Student: The target is an allene oxide cyclase barrel-like domain-containing protein from Euzebyales: MAMAGHGGESRGQLLIVRTRGVRDAFVDVGQRGESPGDFILFEETVRDRNGGRVIGRDSVRGELALRTFTIEGTIQIFRKGKIRVASTVFGQRDNAYAVTGGTGAYKGVGGELSVFDLAGGDTLLVFDLVR

The starting minibinder is: MKKEKFEVTVNGKKVEKTRDELIELLKSTKEKLKKAGGEDRPYLIDQYGEIIKLLLGEDMKEETLEKIVEMVKKADVVTVVDDDDKPIIVPTKN

The two are predicted to dock like this:
Amino acid sequence: MAMAGHGGESRGQLLIVRTRGVRDAFVDVGQRGESPGDFILFEETVRDRNGGRVIGRDSVRGELALRTFTIEGTIQIFRKGKIRVASTVFGQRDNAYAVTGGTGAYKGVGGELSVFDLAGGDTLLVFDLVR
Amino acid sequence: MKKEKFEVTVNGKKVEKTRDELIELLKSTKEKLKKAGGEDRPYLIDQYGEIIKLLLGEDMKEETLEKIVEMVKKADVVTVVDDDDKPIIVPTKN
Repeated sequence: MAMAGHGGESRGQLLIVRTRGVRDAFVDVGQRGESPGDFILFEETVRDRNGGRVIGRDSVRGELALRTFTIEGTIQIFRKGKIRVASTVFGQRDNAYAVTGGTGAYKGVGGELSVFDLAGGDTLLVFDLVR
Repeated sequence: MKKEKFEVTVNGKKVEKTRDELIELLKSTKEKLKKAGGEDRPYLIDQYGEIIKLLLGEDMKEETLEKIVEMVKKADVVTVVDDDDKPIIVPTKN
């Protein structure tokens, strides 16, 4: 059944933030060395475009599977809201993550996150959001 | 609050722009690119990329900048999160 008057297209909205790693921890589960079930915890700050002021934070969990890496996380932008992401990474050039929801200013968002490494070690997160 | 200034190349000359002026220049440059042909197009492409780099951070690798420029061209609205949190409104094609 078609919705009356609303077969419409979603409008793309990019939200772009810079992040910098603060700490990580590798949790070796079971067998010594890298094995399925091991996981990594990352914490980052969200920074302004020049990498100076901290304007948010994120917390990410990644789990090692057989030949892939599963990831989920939440990006908080202070005074705005949170965005949740999740994906399975199938290779080194696989930098896309699903946006699975949000809170506050980002309530109801979906879409895609693209992750780009910057020179010097910071990361640029480019959210292509839909609502 | 302080107005940060950026040095950007316009018509082959270095000029200083505030963030708001860069955003307006980005919009103008995109509109000119829709109409541009021949000799002016390469300069306008370079200007568009330079403005994006200034707005997002100068430490972008060239490959990353190229990908982001393409994403920005397709978007209806681009928001770069910083202290001012002002959206970059990119005109759509019709």

Tutor: The structures and effects discussed here are a model's predictions, plausible but untested by experiment.

Student: What does L56->Q/D83->Q do? In the binder, L56 rests against target I16, and D83 forms a salt bridge with target R53.

Tutor: It is predicted to be strongly deleterious, and the model cannot place the binder with confidence. The swaps make a hydrophobic contact polar and remove a charge pair, so either could be responsible.

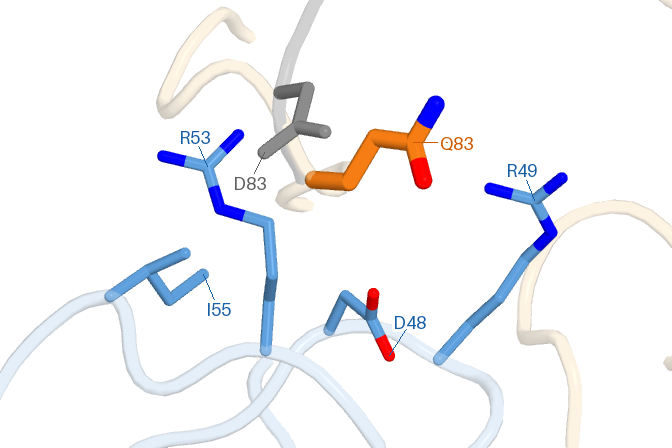
D83->Q, overlaid on the earlier pose near target D48, R49, R53 and I55; close-ups show old side chains in gray, new ones in orange and target residues in blue. Each close-up shows one of several predicted models, with close polar atoms joined by dashes; only those that persist from model to model count as bonds in the text.

Student: What about K73->L? That lysine, in the binder's third helix, has no steady contact with the target.

Tutor: The predicted effect is positive, and this candidate becomes the incumbent. Leucine makes no steady contact either, so the interface doesn't explain the gain. It may suit the binder's own fold.

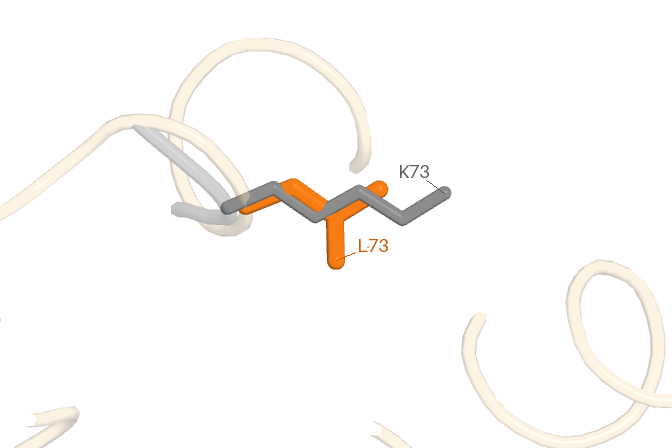
K73->L, with no target residue close enough to draw.

Student: And M71->Y/D82->V? M71 reaches from that helix to target L14, F116 and V126, while the loop residue D82 touches target D48.

Tutor: The candidate is predicted to bind far worse, with no reliable pose. A rigid tyrosine may not fit where flexible methionine does, or the loop may need its aspartate.

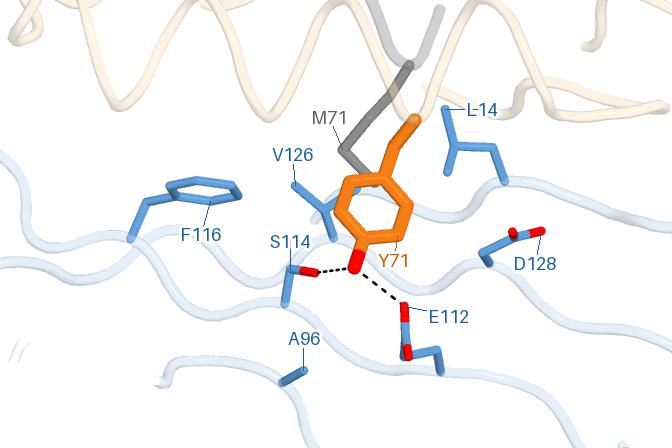
M71->Y, with target residues including L14, F116 and V126.

Student: How does V78->I fare? The valine, on the binder's third strand, lies against target L14 and I16.

Tutor: It is expected to hurt. Isoleucine keeps the contact with L14 but loses I16. Both side chains are hydrophobic and suit a strand, so the extra bulk probably fits less well.

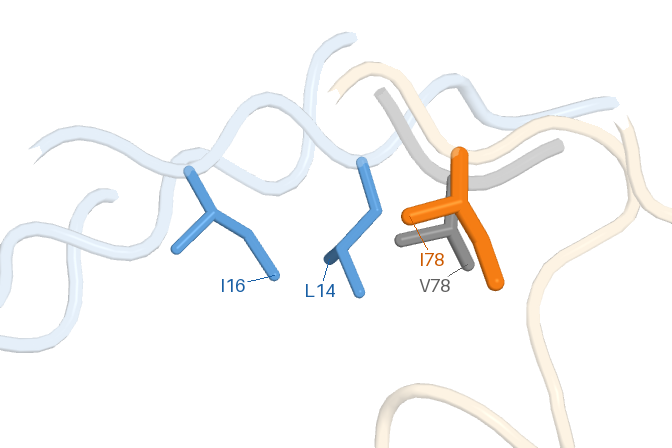
V78->I beside target L14 and I16.

Student: Take A75->K/V78->Q. A75 sits in the loop before that strand and, like V78, touches target L14.

Tutor: That is predicted to diminish binding sharply, and no dependable pose emerges. Both swaps bring long polar side chains to a hydrophobic surface, probably at a cost in shedding water, though their shares can't be separated.

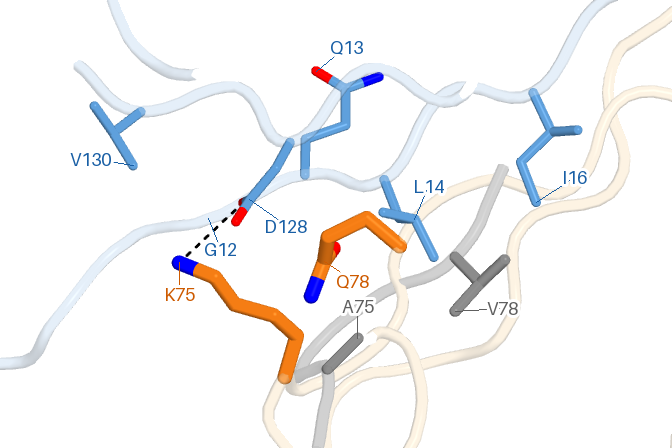
A75->K/V78->Q, with target residues including G12, Q13, L14 and I16.

Student: What happens with G57->A/V72->E? The loop glycine only grazes target R18 and R49, and V72, in the third helix, is barely within reach of target L14.

Tutor: The predicted effect is negative, and the binder's placement becomes uncertain. Such faint contacts explain little. The loop may need glycine's flexibility, or glutamate may disturb the packing around the helix.

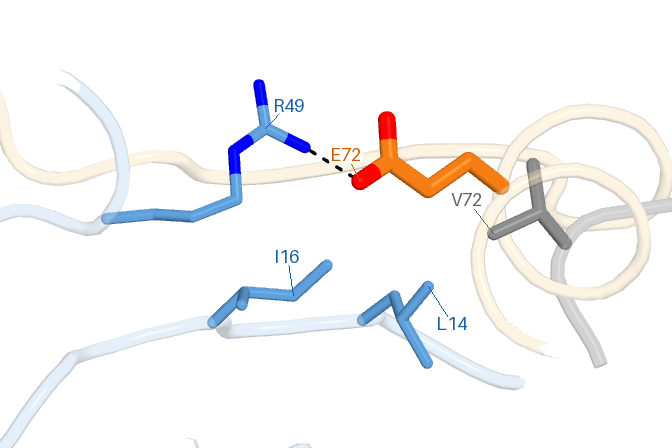
V72->E, with target L14, I16 and R49.

Student: How about M60->W/K74->D? M60 leans on target L118 from a loop, and K74, in the third helix, just brushes target R11.

Tutor: This pair is expected to hurt badly, leaving no trustworthy pose. Tryptophan may be too large beside L118, but the charge reversal could also unsettle the helix.

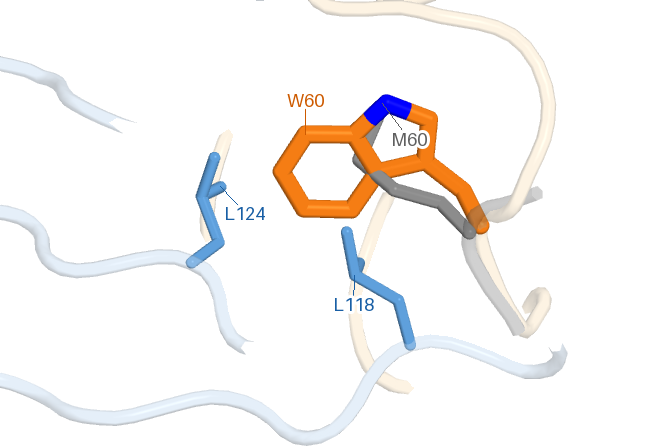
M60->W near target L118 and L124.

Student: And M60->L/K61->H? Again M60 starts against target L118, while K61 hardly meets target D117.

Tutor: This is predicted to boost binding, so the new incumbent carries both swaps along with L73. L60 keeps the L118 contact, H61 settles against target A119, and binder R19 now touches target R49. The loop may fit more snugly, though neither swap can be credited alone.

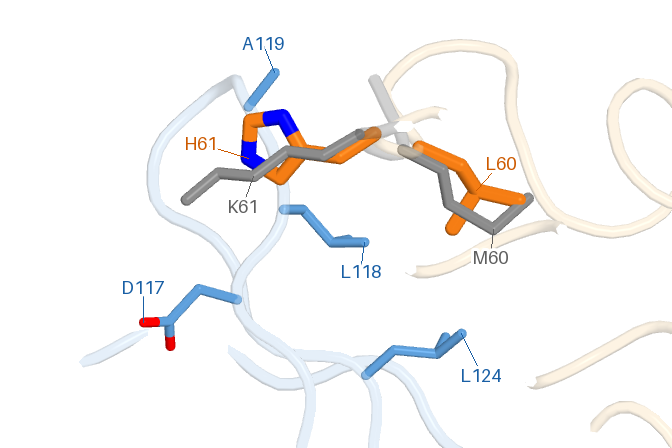
M60->L/K61->H, with target D117, L118, A119 and L124.

Student: What does D83->N do by itself? The aspartate lies against target R53 and pairs with its charge.

Tutor: It is predicted to be deleterious. Asparagine still touches R53 but cannot form the salt bridge. Contacts also shift elsewhere, with binder E58 replacing D59 at target R18 and L118. Since asparagine has nearly the same shape as aspartate, the charge is probably what matters.

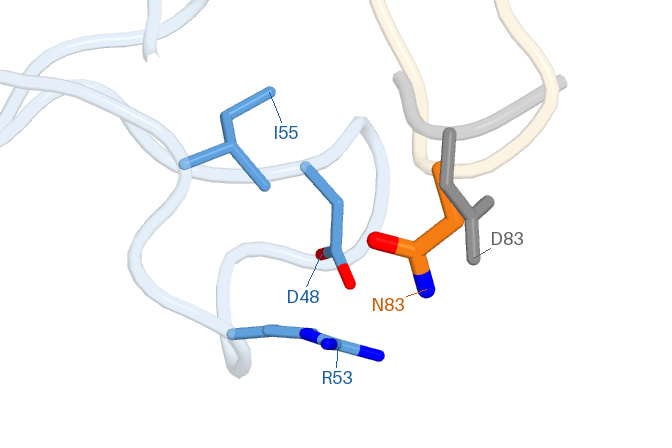
D83->N, with target D48, R53 and I55.

Student: Next door, what about D82->I? In the incumbent, D82 touches target D48 and has a salt bridge with target R49.

Tutor: The predicted effect is strongly negative, with no convincing pose. A branched hydrophobic side chain cannot pair with arginine and probably suits this charged loop poorly. That could also account for the earlier candidate with valine here.

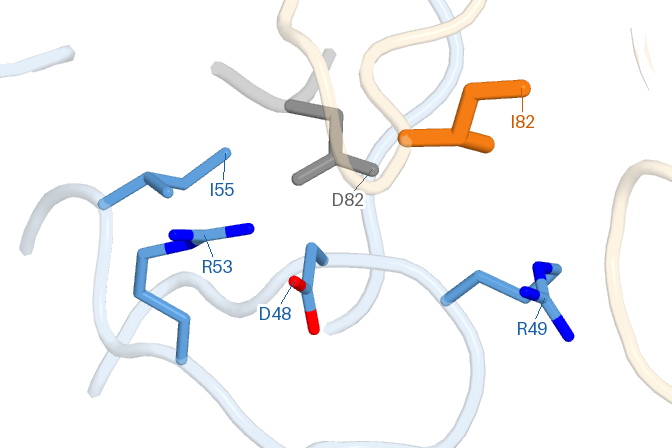
D82->I, with target D48, R49, R53 and I55.

Student: Consider R19->N/L60->Q. R19, in the binder's first helix, touches target R49 despite their like charges, and L60 rests on target L118.

Tutor: It is predicted to bind much worse. N19 hydrogen-bonds to R49 and Q60 still reaches L118, but binder E4 loses its salt bridge with R49. Binder D59 also loses its L118 contact and its backbone hydrogen bond to target A119. Those losses seem to outweigh the relief from repulsion. Polar glutamine may displace the loop, but either swap could contribute.

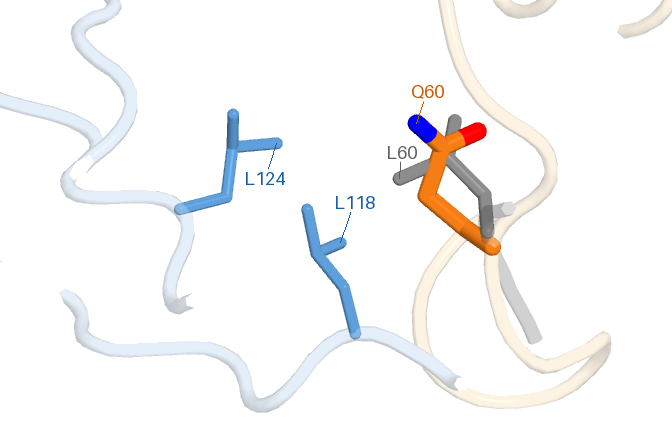
L60->Q near target L118 and L124.

Student: What of I68->R/D76->S? I68, in the third helix, meets target F116. D76 touches target R11, and its backbone hydrogen-bonds to target G12.

Tutor: These swaps are expected to hurt greatly, and the model finds no firm placement. Arginine brings a charge to a hydrophobic patch, while serine removes one beside R11. Either could be costly.

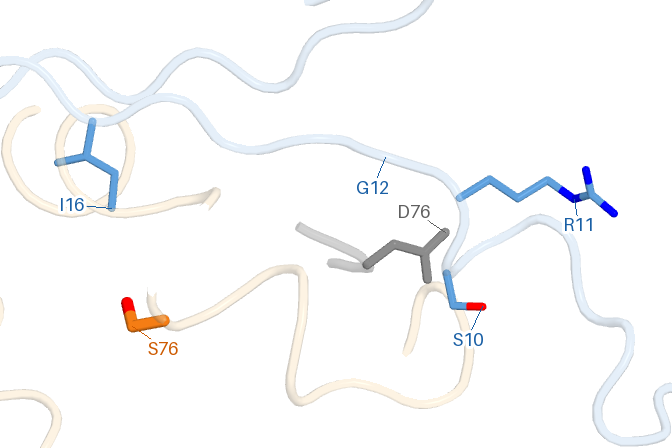
D76->S, overlaid on the earlier pose, with target S10, R11, G12 and I16.

Student: How does L55->F/V77->I compare? Binder L55, in the second helix, only skims target R49. Binder V77 touches target Q13 and shares a backbone hydrogen bond with target L14.

Tutor: It is predicted to be beneficial, and both swaps pass into the incumbent. F55 still hardly reaches R49, while binder I77 keeps the valine's contacts and adds a backbone bond to target G12. Elsewhere in the binder, F6 replaces R19 against R49, and V80 replaces V78 against target I16. Better strand pairing and less repulsion could both help, but the swaps' separate effects are unknown.

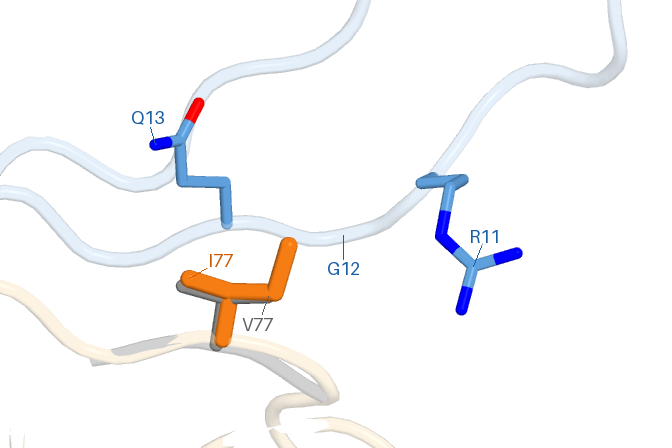
V77->I beside target R11, G12 and Q13.

Student: And L56->F/V81->L? L56 touches target I16 and makes a backbone hydrogen bond with target R18. V81 nestles among target L15, V17, I55 and I77, with its backbone bonded to I16.

Tutor: The candidate is predicted to bind far worse, and its pose is unreliable. Both replacements are hydrophobic but larger, so crowding at one or both sites is a likely cause.

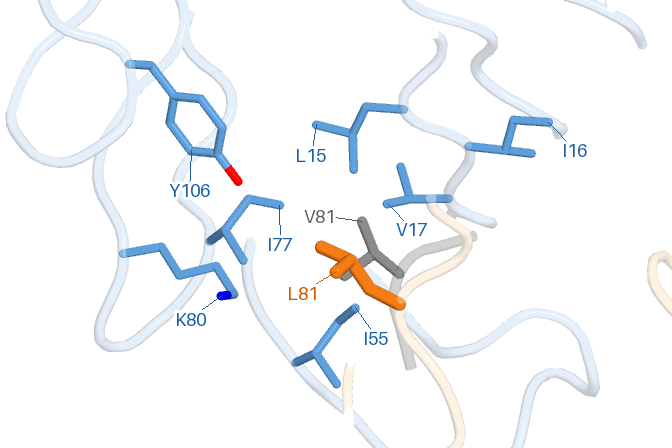
V81->L, with target residues including L15, V17, I55 and I77.

Student: What about I68->T/D85->V? I68 now contacts target F116 and V126, and the loop residue D85 forms a salt bridge with target K80.

Tutor: The predicted effect is negative and large, again without a credible pose. Threonine offers less hydrophobic surface, and valine cannot pair with lysine, so both may contribute.

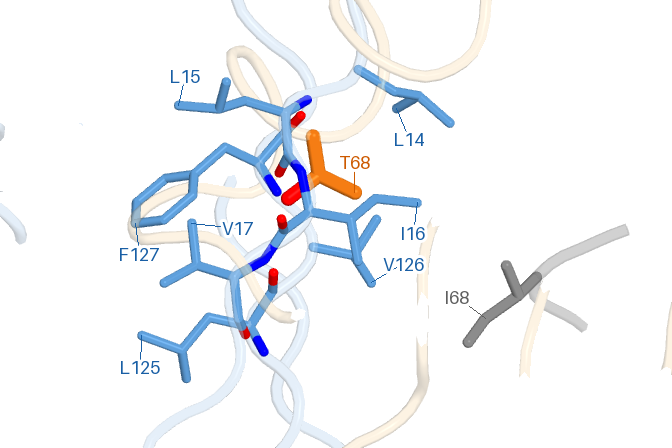
I68->T, overlaid on the earlier pose, with target residues including L14, I16 and V126.

Student: What does D85->I do alone at that contact with target K80?

Tutor: It is predicted to diminish binding. Isoleucine still lies against K80, but the salt bridge is gone, suggesting that the charge is useful. The drop is smaller than for the previous candidate, which hints that I68->T adds a cost there, although valine and isoleucine aren't identical.

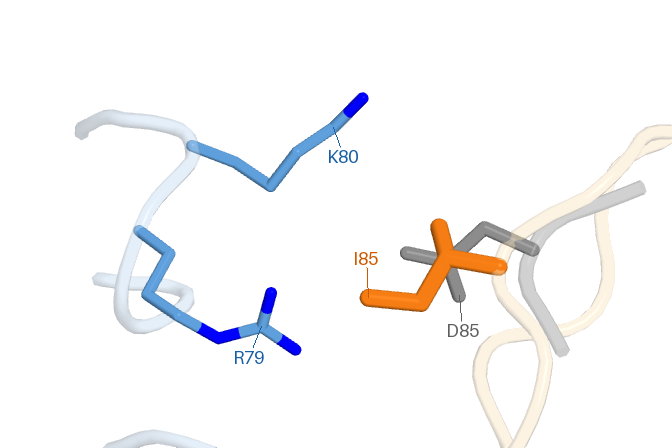
D85->I beside target R79 and K80.

Student: And F55->E/D59->Y? F55 barely reaches target R49. D59 has a salt bridge with target R18, touches L118, bonds to the A119 backbone and sits near the like-charged target D122.

Tutor: This is predicted to be strongly deleterious. E55 gains a salt bridge with R49 and binder E58 pairs with R18, but Y59 merely rests against A119. Binder F6, H61 and A75 lose their contacts too. The new charge pairs apparently cannot make up for the lost loop anchoring, though replacing F55 might also harm the fold.

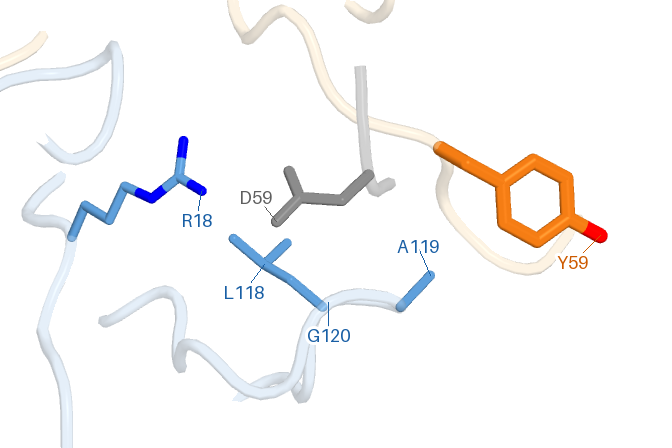
D59->Y, with target R18, L118, A119 and G120.

Student: Which design comes out best overall?

Tutor: The incumbent, carrying L55->F/M60->L/K61->H/K73->L/V77->I. It has a confidently modelled interface and is predicted to bind far better than the start. Its sequence is: MKKEKFEVTVNGKKVEKTRDELIELLKSTKEKLKKAGGEDRPYLIDQYGEIIKLFLGEDLHEETLEKIVEMVLKADIVTVVDDDDKPIIVPTKN

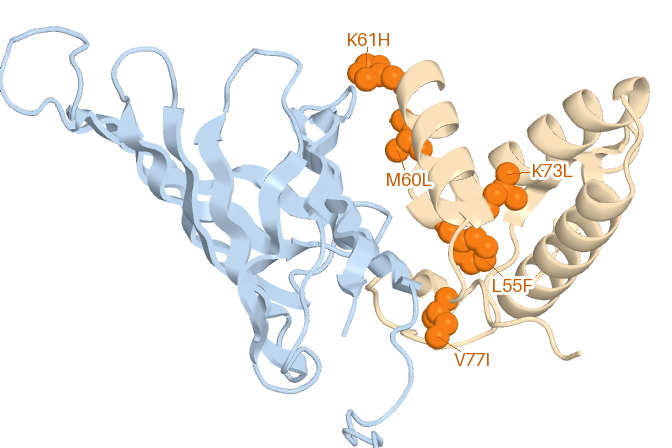
The final complex, with the target pale blue, the binder pale orange and the changed side chains as orange spheres.

Student: So what does this target want from a binder?

Tutor: The predictions favor a strand that pairs with the target's backbone at G12, L14 and I16, here through binder D76, I77, T79 and V81. Around it they favor aliphatic side chains of modest size: binder V78 on target L14, V81 in the hydrophobic cluster by L15 and V17, L56 on I16, and I68 and M71 over the patch formed by L14, F116 and V126.

At the edges, they favor acidic side chains facing the target's basic ones: binder D82 and E4 at R49, D83 at R53, D85 at K80, and D59 at R18, with the D59 and H61 loop held against A119.

They disfavor removing those charges, adding bulk at close-fitting sites and putting polar groups on the hydrophobic patch. The clearest evidence comes from single swaps at binder positions 78, 82, 83 and 85, while the other preferences rest on paired swaps or modelled contacts.